Interviewer: There is a proline in one of this target's loops, between a glycine and a tyrosine, that catches the eye. What are we looking at?

Designer: A rigid, greasy spot on a cytoplasmic protein from Taylorella, in a sequence that may be only one domain of it. Around it lie more tyrosines, an aspartate, and a strand carrying arginine, lysine and isoleucine. A binder here has to satisfy both greasy and charged neighbours. Everything we say about structure and binding is computed; none of it has been measured.

Interviewer: Here are the two chains, each numbered from its first residue.

Target: MVIKKSTPLRNIKVGDIICYELDSEGSKYSYGQLIAKTGAGFVFRPFNIIHTEPNDLTVDEILNSSIAGRHFILDVYTALDKKKFHDDGEWRIIGHESDFKLSEQESNLFLFSRKIGNRAEKINILGHSEQCSLEEADNLVAYGPYLGDQAKIWFIDLNQ

Starting binder, 89 residues: MLRELVRIHFELQGYEDEDIEVIIEAAEEVKKKEGDVSSPKARKALYEYLKSKDFAISFPVVNYFGERLKENPGKTPEEYKEIMKKILQ

Structure prediction before any mutation:
């Protein structure tokens, strides 16, 4: 297993495969992929995997897994630039899918919302938006970066 | 200095001046009551203050703002702006 320092922001790219720690004890790990860059940051697509050895799976094994949960925007700067990779295994890049291409269907889904004061909009991965109600916006993932700790709360029981 | 940091943070992400002023006022009240705006407790207080004023905003947005301040203590507004530009590009 190779222990790495923080990843420079210029090296983070669409297609990167990320491993992250599900528990504080470092005994359970999961994986996901950066699938798009938006004005709010990188969109993370989680895979339906729980594994005990963070570097034991190949990229192909990970990519053959089913998709889990909801897409969200990951604060890659905080998540990947933290030296916690060495101590508690928070978030780390472990691979990359060459020639990654987001499907047209996936890119057109209104997965995100932005609430501002008394109004809201729903937003797809391409950044196209439509006005929506505050109630509809509450049922969508926020259009903005999630910290790694908050992402774990979203996915603690994802496949349990 | 807090006003300037809030303005930079939200302006770079496309928020309008009217909305930013509401967030500034909320952040100033939270700092007065909690002593800071970046701790997990202060972030929750900021979110709840805005909610109490019928100002809709998602908690992840407030939480992200708090984290950026926590990770960048003592930065001037100009330094903070450059940091945020790099993150958001």
């Amino acid at each position: 297993m190779v222990i790495k320092k923080s990843t420079p922001l210029r090296n983070i790219k669409v297609g990167d495969i990320i491993c992250y720690e599900l528990d504080s004890e470092g005994s359970k790990y999961s994986y996901g992929q950066l699938i798009a860059k938006t004005g709010a940051g990188f969109v993370f697509r989680p895979f339906n995997i729980i594994h005990t050895e963070p570097n034991d799976l190949t990229v192909d094994e990970i990519l053959n897994s089913s998709i889990a949960g909801r897409h969200f925007i990951l604060d890659v700067y905080t998540a990947l630039d933290k030296k916690k990779f060495h101590d508690d295994g928070e978030w780390r890049i472990i691979g990359h899918e060459s020639d990654f291409k987001l499907s047209e269907q996936e890119s057109n889904l209104f997965l995100f919302s932005r609430k501002i004061g008394n109004r809201a909009e729903k937003i797809n991965i391409l950044g196209h938006s439509e006005q929506c109600s505050l109630e509809e916006a509450d049922n969508l993932v926020a259009y903005g970066p999630y910290l790694g700790d908050q992402a774990k709360i979203w996915f603690i029981d994802l496949n349990q | 200095m807090l006003r300037e940091l809030v303005r930079i943070h939200f302006e770079l992400q496309g928020y309008e001046d009217e909305d930013i002023e509401v967030i500034i006022e909320a952040a100033e009240e939270v700092k007065k009551k909690e002593g800071d705006v970046s701790s997990p407790k202060a972030r929750k207080a900021l979110y709840e203050y805005l909610k109490s004023k019928d100002f809709a905003i998602s908690f992840p947005v407030v939480n992200y703002f708090g984290e950026r301040l926590k990770e960048n203590p003592g930065k001037t507004p100009e330094e903070y702006k450059e940091i945020m530009k790099k993150i958001l590009q």

Designer: That proline is the target's P145. In the starting model, the binder's Y64 packs against it and against D75. Elsewhere, binder D19 forms a salt bridge with target R119, and a binder loop around A56 runs beside K115, I116 and G117.

Interviewer: Round 1 is E16D/A56G/S58T, all in binder loops. A56 lies on target K115 and pairs backbone to backbone with G117; E16 grazes R119, and S58 grazes K115 and A142. Is it correct to say that this variant outperforms the starting design in predicted binding?

Designer: Incorrect; it is predicted to do far worse, so the start remains the best design so far. The model no longer settles on a way to dock the binder. Glycine strips the side chain from position 56, which may contribute, but three changes share the blame.

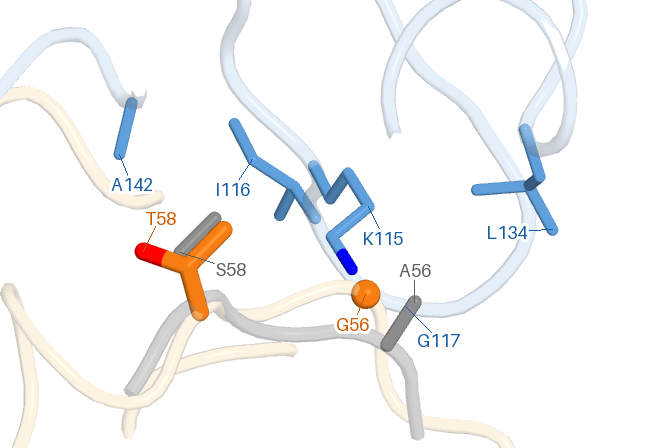
A56G and S58T laid onto the earlier design's pose, with the old side chains gray, the new ones orange, and target residues including K115, G117 and A142 blue. Throughout, dashed lines are the polar contacts of just the one model drawn; the text follows the consensus of the predictions, so the two can differ.

Interviewer: Round 2 changes that loop position alone: A56F. Does it favour or disfavour predicted binding?

Designer: It favours it, and A56F is carried forward in the new best design so far. F56 keeps the backbone bond to G117, adds one to I116, and packs on G117 and L134. The likely reason is size: a broad aromatic ring offers more greasy surface than alanine's methyl. Binder Y64 also gains a hydrogen bond to D75 and contact with L147.

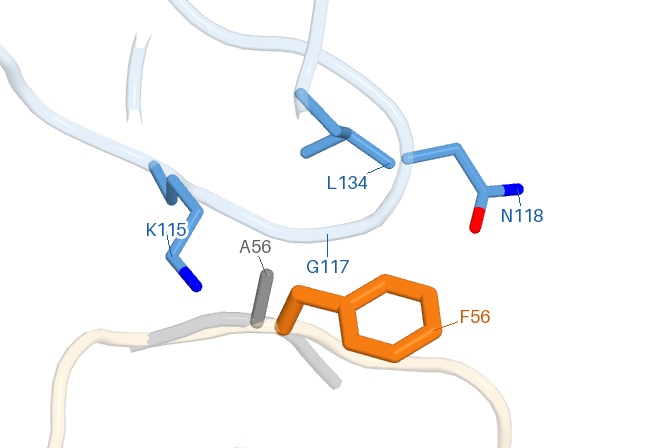
A56F beside target residues K115, G117, N118 and L134.

Interviewer: In round 3, H9F/R43L/N63D goes onto that design. H9 and R43 have no steady target contact, while N63, in the fourth helix, hydrogen-bonds to target Q150. If I introduce all three, does predicted binding go down?

Designer: Yes, it drops a long way, and the best design stays as it is. No trustworthy docked arrangement emerges, so there are no new contacts to read. Aspartate can still hydrogen-bond to glutamine, so the contacts alone don't identify a culprit.

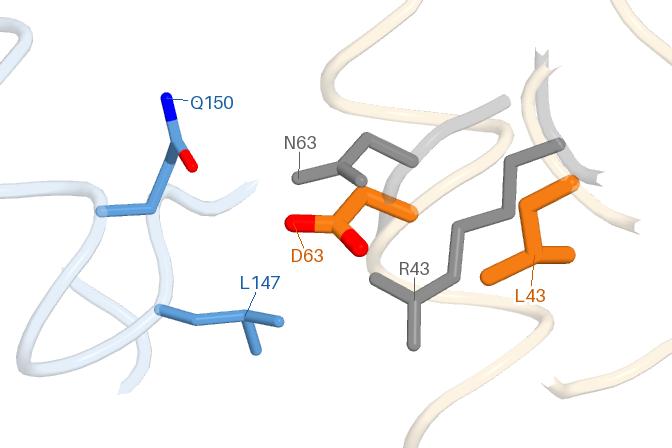
N63D and R43L, with target residues L147 and Q150.

Interviewer: Round 4 is P73A, in a binder loop that doesn't touch the target. What's the predicted outcome?

Designer: A reduction, though not a drastic one; P73 stays. A73 doesn't touch the target either, and F56 even picks up K115. The contacts don't explain the loss. Alanine is less rigid than proline, so a looser loop is possible.

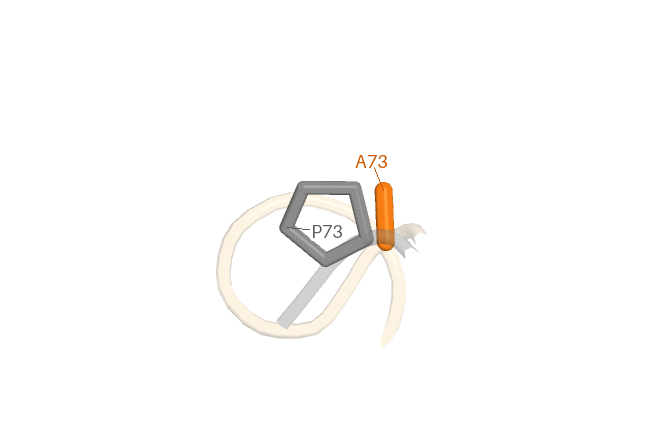
P73A, with no target residue close enough to be drawn.

Interviewer: Round 5 is I57P/N63Y/Y64F. I57 skims K115, N63 bonds to Q150, and Y64 bonds to D75 while packing on D75, P145 and L147. Does predicted binding rise?

Designer: No, it falls heavily, and the best design is unchanged. The predicted docking loses its certainty. Phenylalanine lacks tyrosine's hydroxyl, so it can't keep the side-chain bond to D75. That probably hurts, though the other two changes could hurt as well.

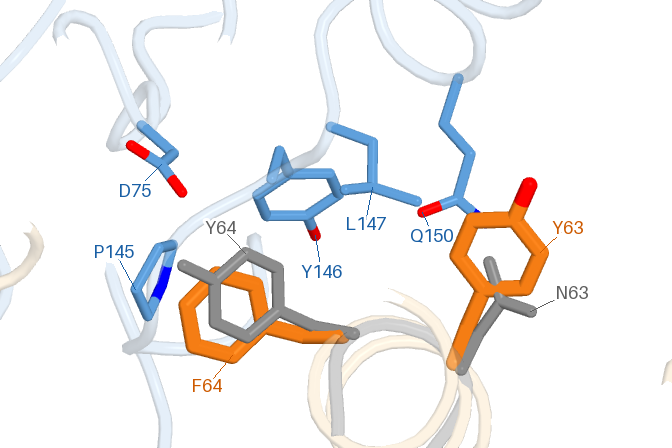
Y64F and N63Y laid onto the earlier design's pose, near target residues D75, P145, L147 and Q150.

Interviewer: Round 6 is F56D/K86R/L88F. F56 packs on G117 and L134, K86 lies on Y77, and L88 sits on A40 and P145. Gain, loss or no change in predicted binding?

Designer: Loss, and a large one, so none of the three is kept. Again there is no dependable pose. Aspartate swaps a greasy ring for a small charged group where F56 meets L134, a plausible contributor, but the set can't be pulled apart.

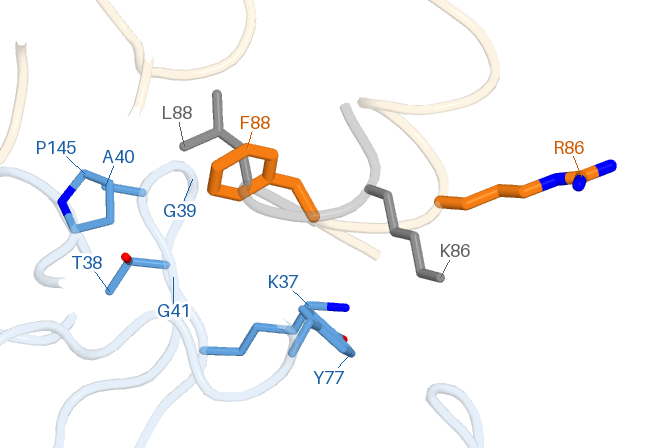
L88F and K86R, with target residues including A40, Y77 and P145.

Interviewer: Round 7 is a single change, I83V, in the last helix. I83 makes no steady contact with the target. Is it correct to say that the variant outperforms the best design so far in predicted binding?

Designer: Incorrect; it falls far behind, and I83 stays. V83 makes no steady target contact either. F56 gains K115, while neighbouring I87 loses its packing on D75. Valine is slightly smaller, which may disturb how the helix sits, but the contact changes look too modest to account for such a drop.

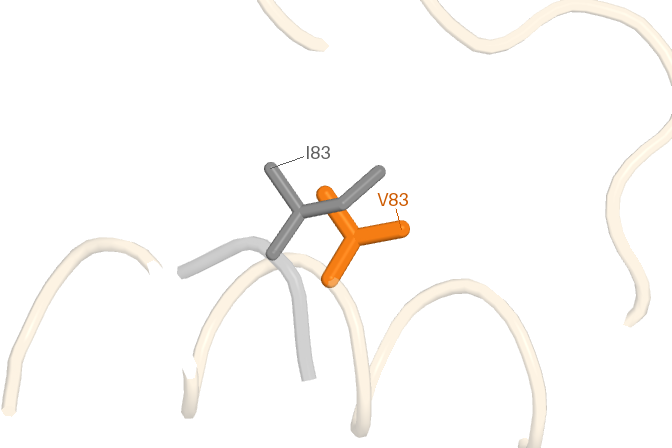
I83V, with no target residue near enough to be shown.

Interviewer: Round 8 takes H9F on its own. H9 is in the first helix, away from the target. Does the change favour or disfavour predicted binding?

Designer: It disfavours it strongly, and H9 is retained. F9 still doesn't reach the target, and the only contact change is F56 gaining K115, so the interface offers no explanation. It does show that H9F alone is enough for a large loss, which bears on round 3.

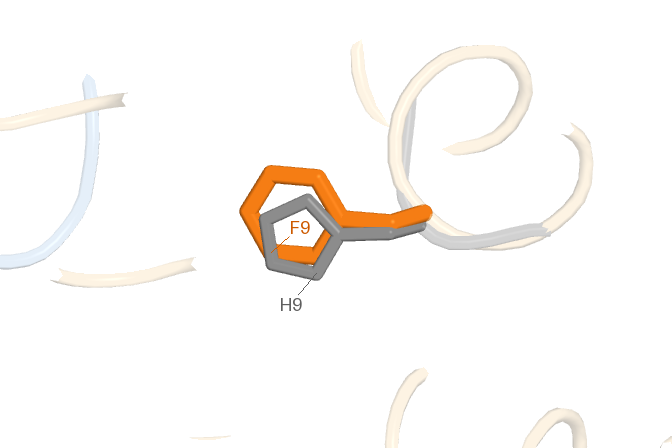
H9F, with no target residue within drawing distance.

Interviewer: Round 9 is D54K/F55L/R68E. D54 brushes G117 and N118, F55 packs on I116 and G117, and R68 hydrogen-bonds to T78. If I introduce these, does predicted binding go down?

Designer: Yes, by a wide margin, and the best design holds. The binder's placement becomes unreliable. One likely factor is charge: glutamate at 68 puts a negative group near target D75, where arginine was positive. Leucine at 55 also gives up an aromatic ring, so the blame stays shared.

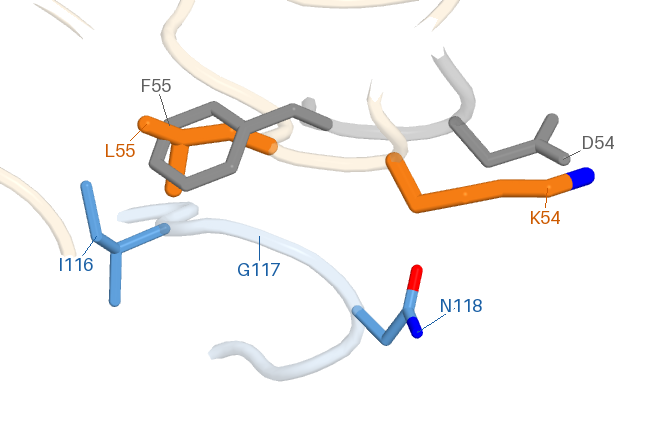
D54K and F55L laid onto the earlier design's pose, next to target residues I116, G117 and N118.

Interviewer: Round 10 is G14R. This loop glycine only just meets target R114. What's the predicted outcome?

Designer: A reduction, and a severe one; G14 stays. R14 still has only a fleeting contact with R114, and two positive charges side by side are an unfavourable match. Further off, Y64 loses its bond to D75 and its packing on L147, and I87 lets go of D75, though F56 gains K115.

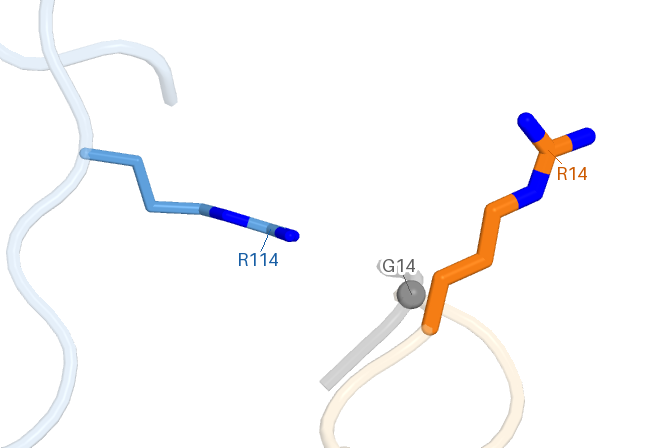
G14R facing target residue R114.

Interviewer: Round 11 is Y15W/Y64F/E67M. Y15 packs on R114 and I116, Y64 has its bond to D75 and its packing near P145, and E67 lies against L147. Does predicted binding rise after these?

Designer: No, it falls sharply, and all three originals remain. The model finds no convincing pose. Y64F again removes the hydroxyl that bonds D75, which likely matters, but it never appears alone, so its share is unknown.

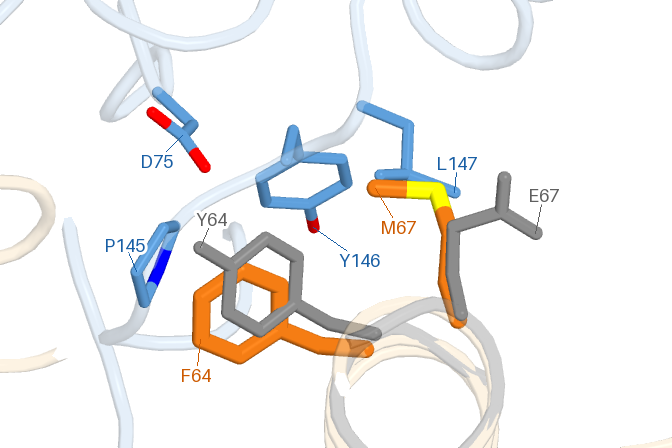
Y64F and E67M laid onto the earlier design's pose, near target residues D75, P145, Y146 and L147.

Interviewer: Round 12 is V61A/Y64I/L88R. V61 lightly meets A142 and Y143, Y64 is as before, and L88 packs on A40 and P145. Gain, loss or no change in predicted binding?

Designer: Loss, again large, with nothing carried forward. The docked position can't be pinned down. Isoleucine has neither ring nor hydroxyl, and arginine puts a charge where leucine met greasy surface. Either could contribute.

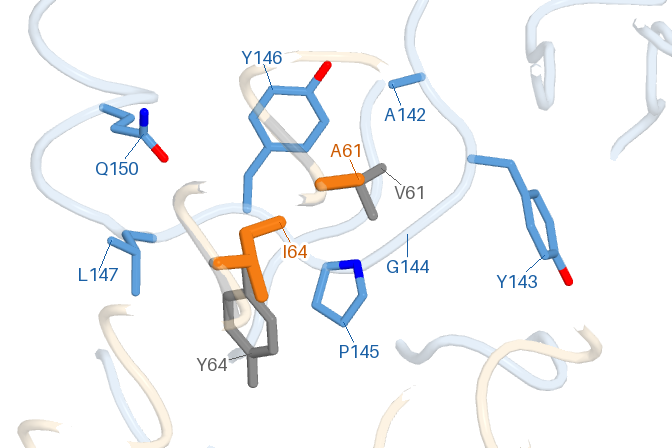
Y64I and V61A laid onto the earlier design's pose, with target residues including A142, Y143, P145 and L147.

Interviewer: Round 13 is Q13R/N63Y/R68T. Q13's backbone bonds to R114, N63 bonds to Q150, and R68 bonds to T78. Is it correct to say that this variant outperforms the best design so far in predicted binding?

Designer: Incorrect; it does far worse, and the best design stands. Its pose isn't one to rely on. Threonine is shorter than arginine and uncharged, so it probably can't replace R68 near T78 and D75, but the other changes may weigh in too.

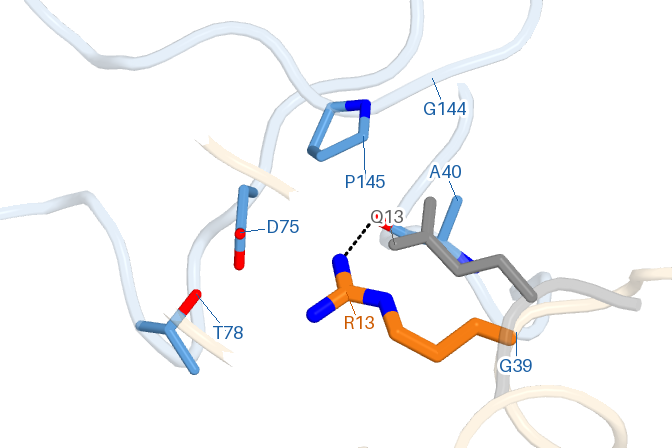
Q13R, drawn with target residues including D75, T78 and P145.

Interviewer: Round 14 is V6I/N63D/P73A. V6, in the first helix, and P73 make no steady target contact; N63 bonds to Q150. Do these changes favour or disfavour predicted binding?

Designer: They favour it, and all three join A56F in the new best design so far. D63 keeps the bond to Q150, while I6 and A73 stay clear of the target. The listed contacts barely change, so they don't explain the gain. P73A alone lost ground in round 4, so its effect seems to depend on its companions.

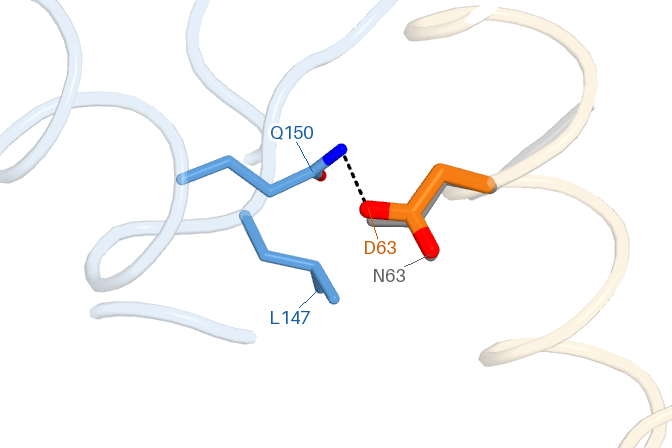
N63D, with target residues L147 and Q150.

Interviewer: Round 15 is D54T/P60V/R68Y. D54 brushes G117 and N118, P60 packs on A142 and Y146, and R68 bonds to T78. If I introduce them, does predicted binding go down?

Designer: Yes, dramatically, and they are left out. T54 and V60 keep the old contacts, but Y68 only skims D75 and T78. Losing arginine's charge and its bond is a reasonable suspect. Y64 also loses Y146, K86 loses Y77 and L88 loses P145, while F56 gains K115.

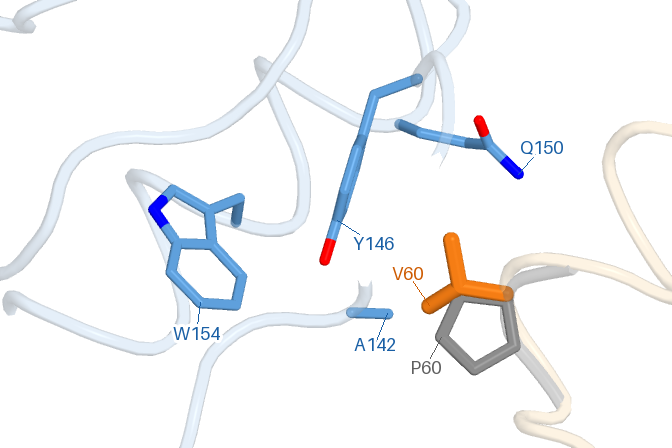
P60V, with target residues A142, Y146, Q150 and W154.

Interviewer: So which design finishes on top?

Designer: The one from round 14, carrying V6I/A56F/N63D/P73A. It is predicted to be far better than the start, with a confident modelled interface.

Final binder: MLRELIRIHFELQGYEDEDIEVIIEAAEEVKKKEGDVSSPKARKALYEYLKSKDFFISFPVVDYFGERLKENAGKTPEEYKEIMKKILQ

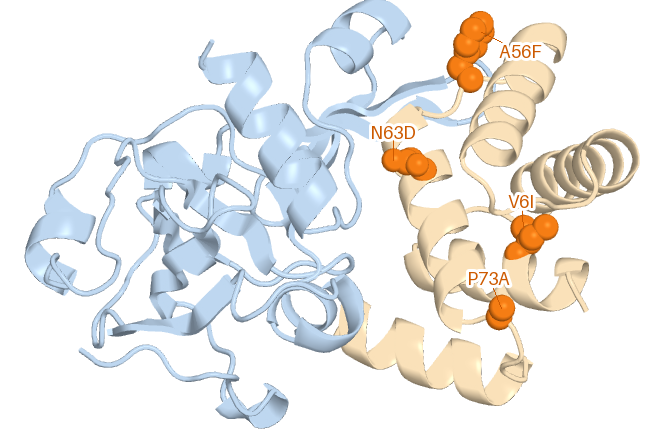
The whole final complex, with the target pale blue, the binder pale orange, and the side chains that differ from the start shown as orange spheres.

Interviewer: What does this target want from a binder?

Designer: At position 56, facing G117 and L134, the predictions favor a large aromatic. Phenylalanine beats alanine in a clean comparison, while glycine and aspartate appear only in failing groups. At 64, they favor tyrosine, which can pack near P145 and bond to D75; phenylalanine and isoleucine both sit in losing sets, never alone.

Interviewer: And the polar positions?

Designer: Position 63 wants a small polar partner for Q150. Asparagine and aspartate both make that bond, while tyrosine appears only in groups that fail. At 68, keep arginine near T78 and D75: glutamate, threonine and tyrosine all come with losses, though always in company. D19, bridging R119, is never changed, so its value is inferred from the contact alone.

Interviewer: What should a designer avoid?

Designer: Adding positive charge beside R114, as G14R does. Be wary, too, of replacing F55 on I116 and G117, or L88 on A40 and P145, though neither is tested alone. And don't treat residues away from the target as free to change: H9F and I83V each cost a great deal by themselves, for reasons the contacts don't reveal.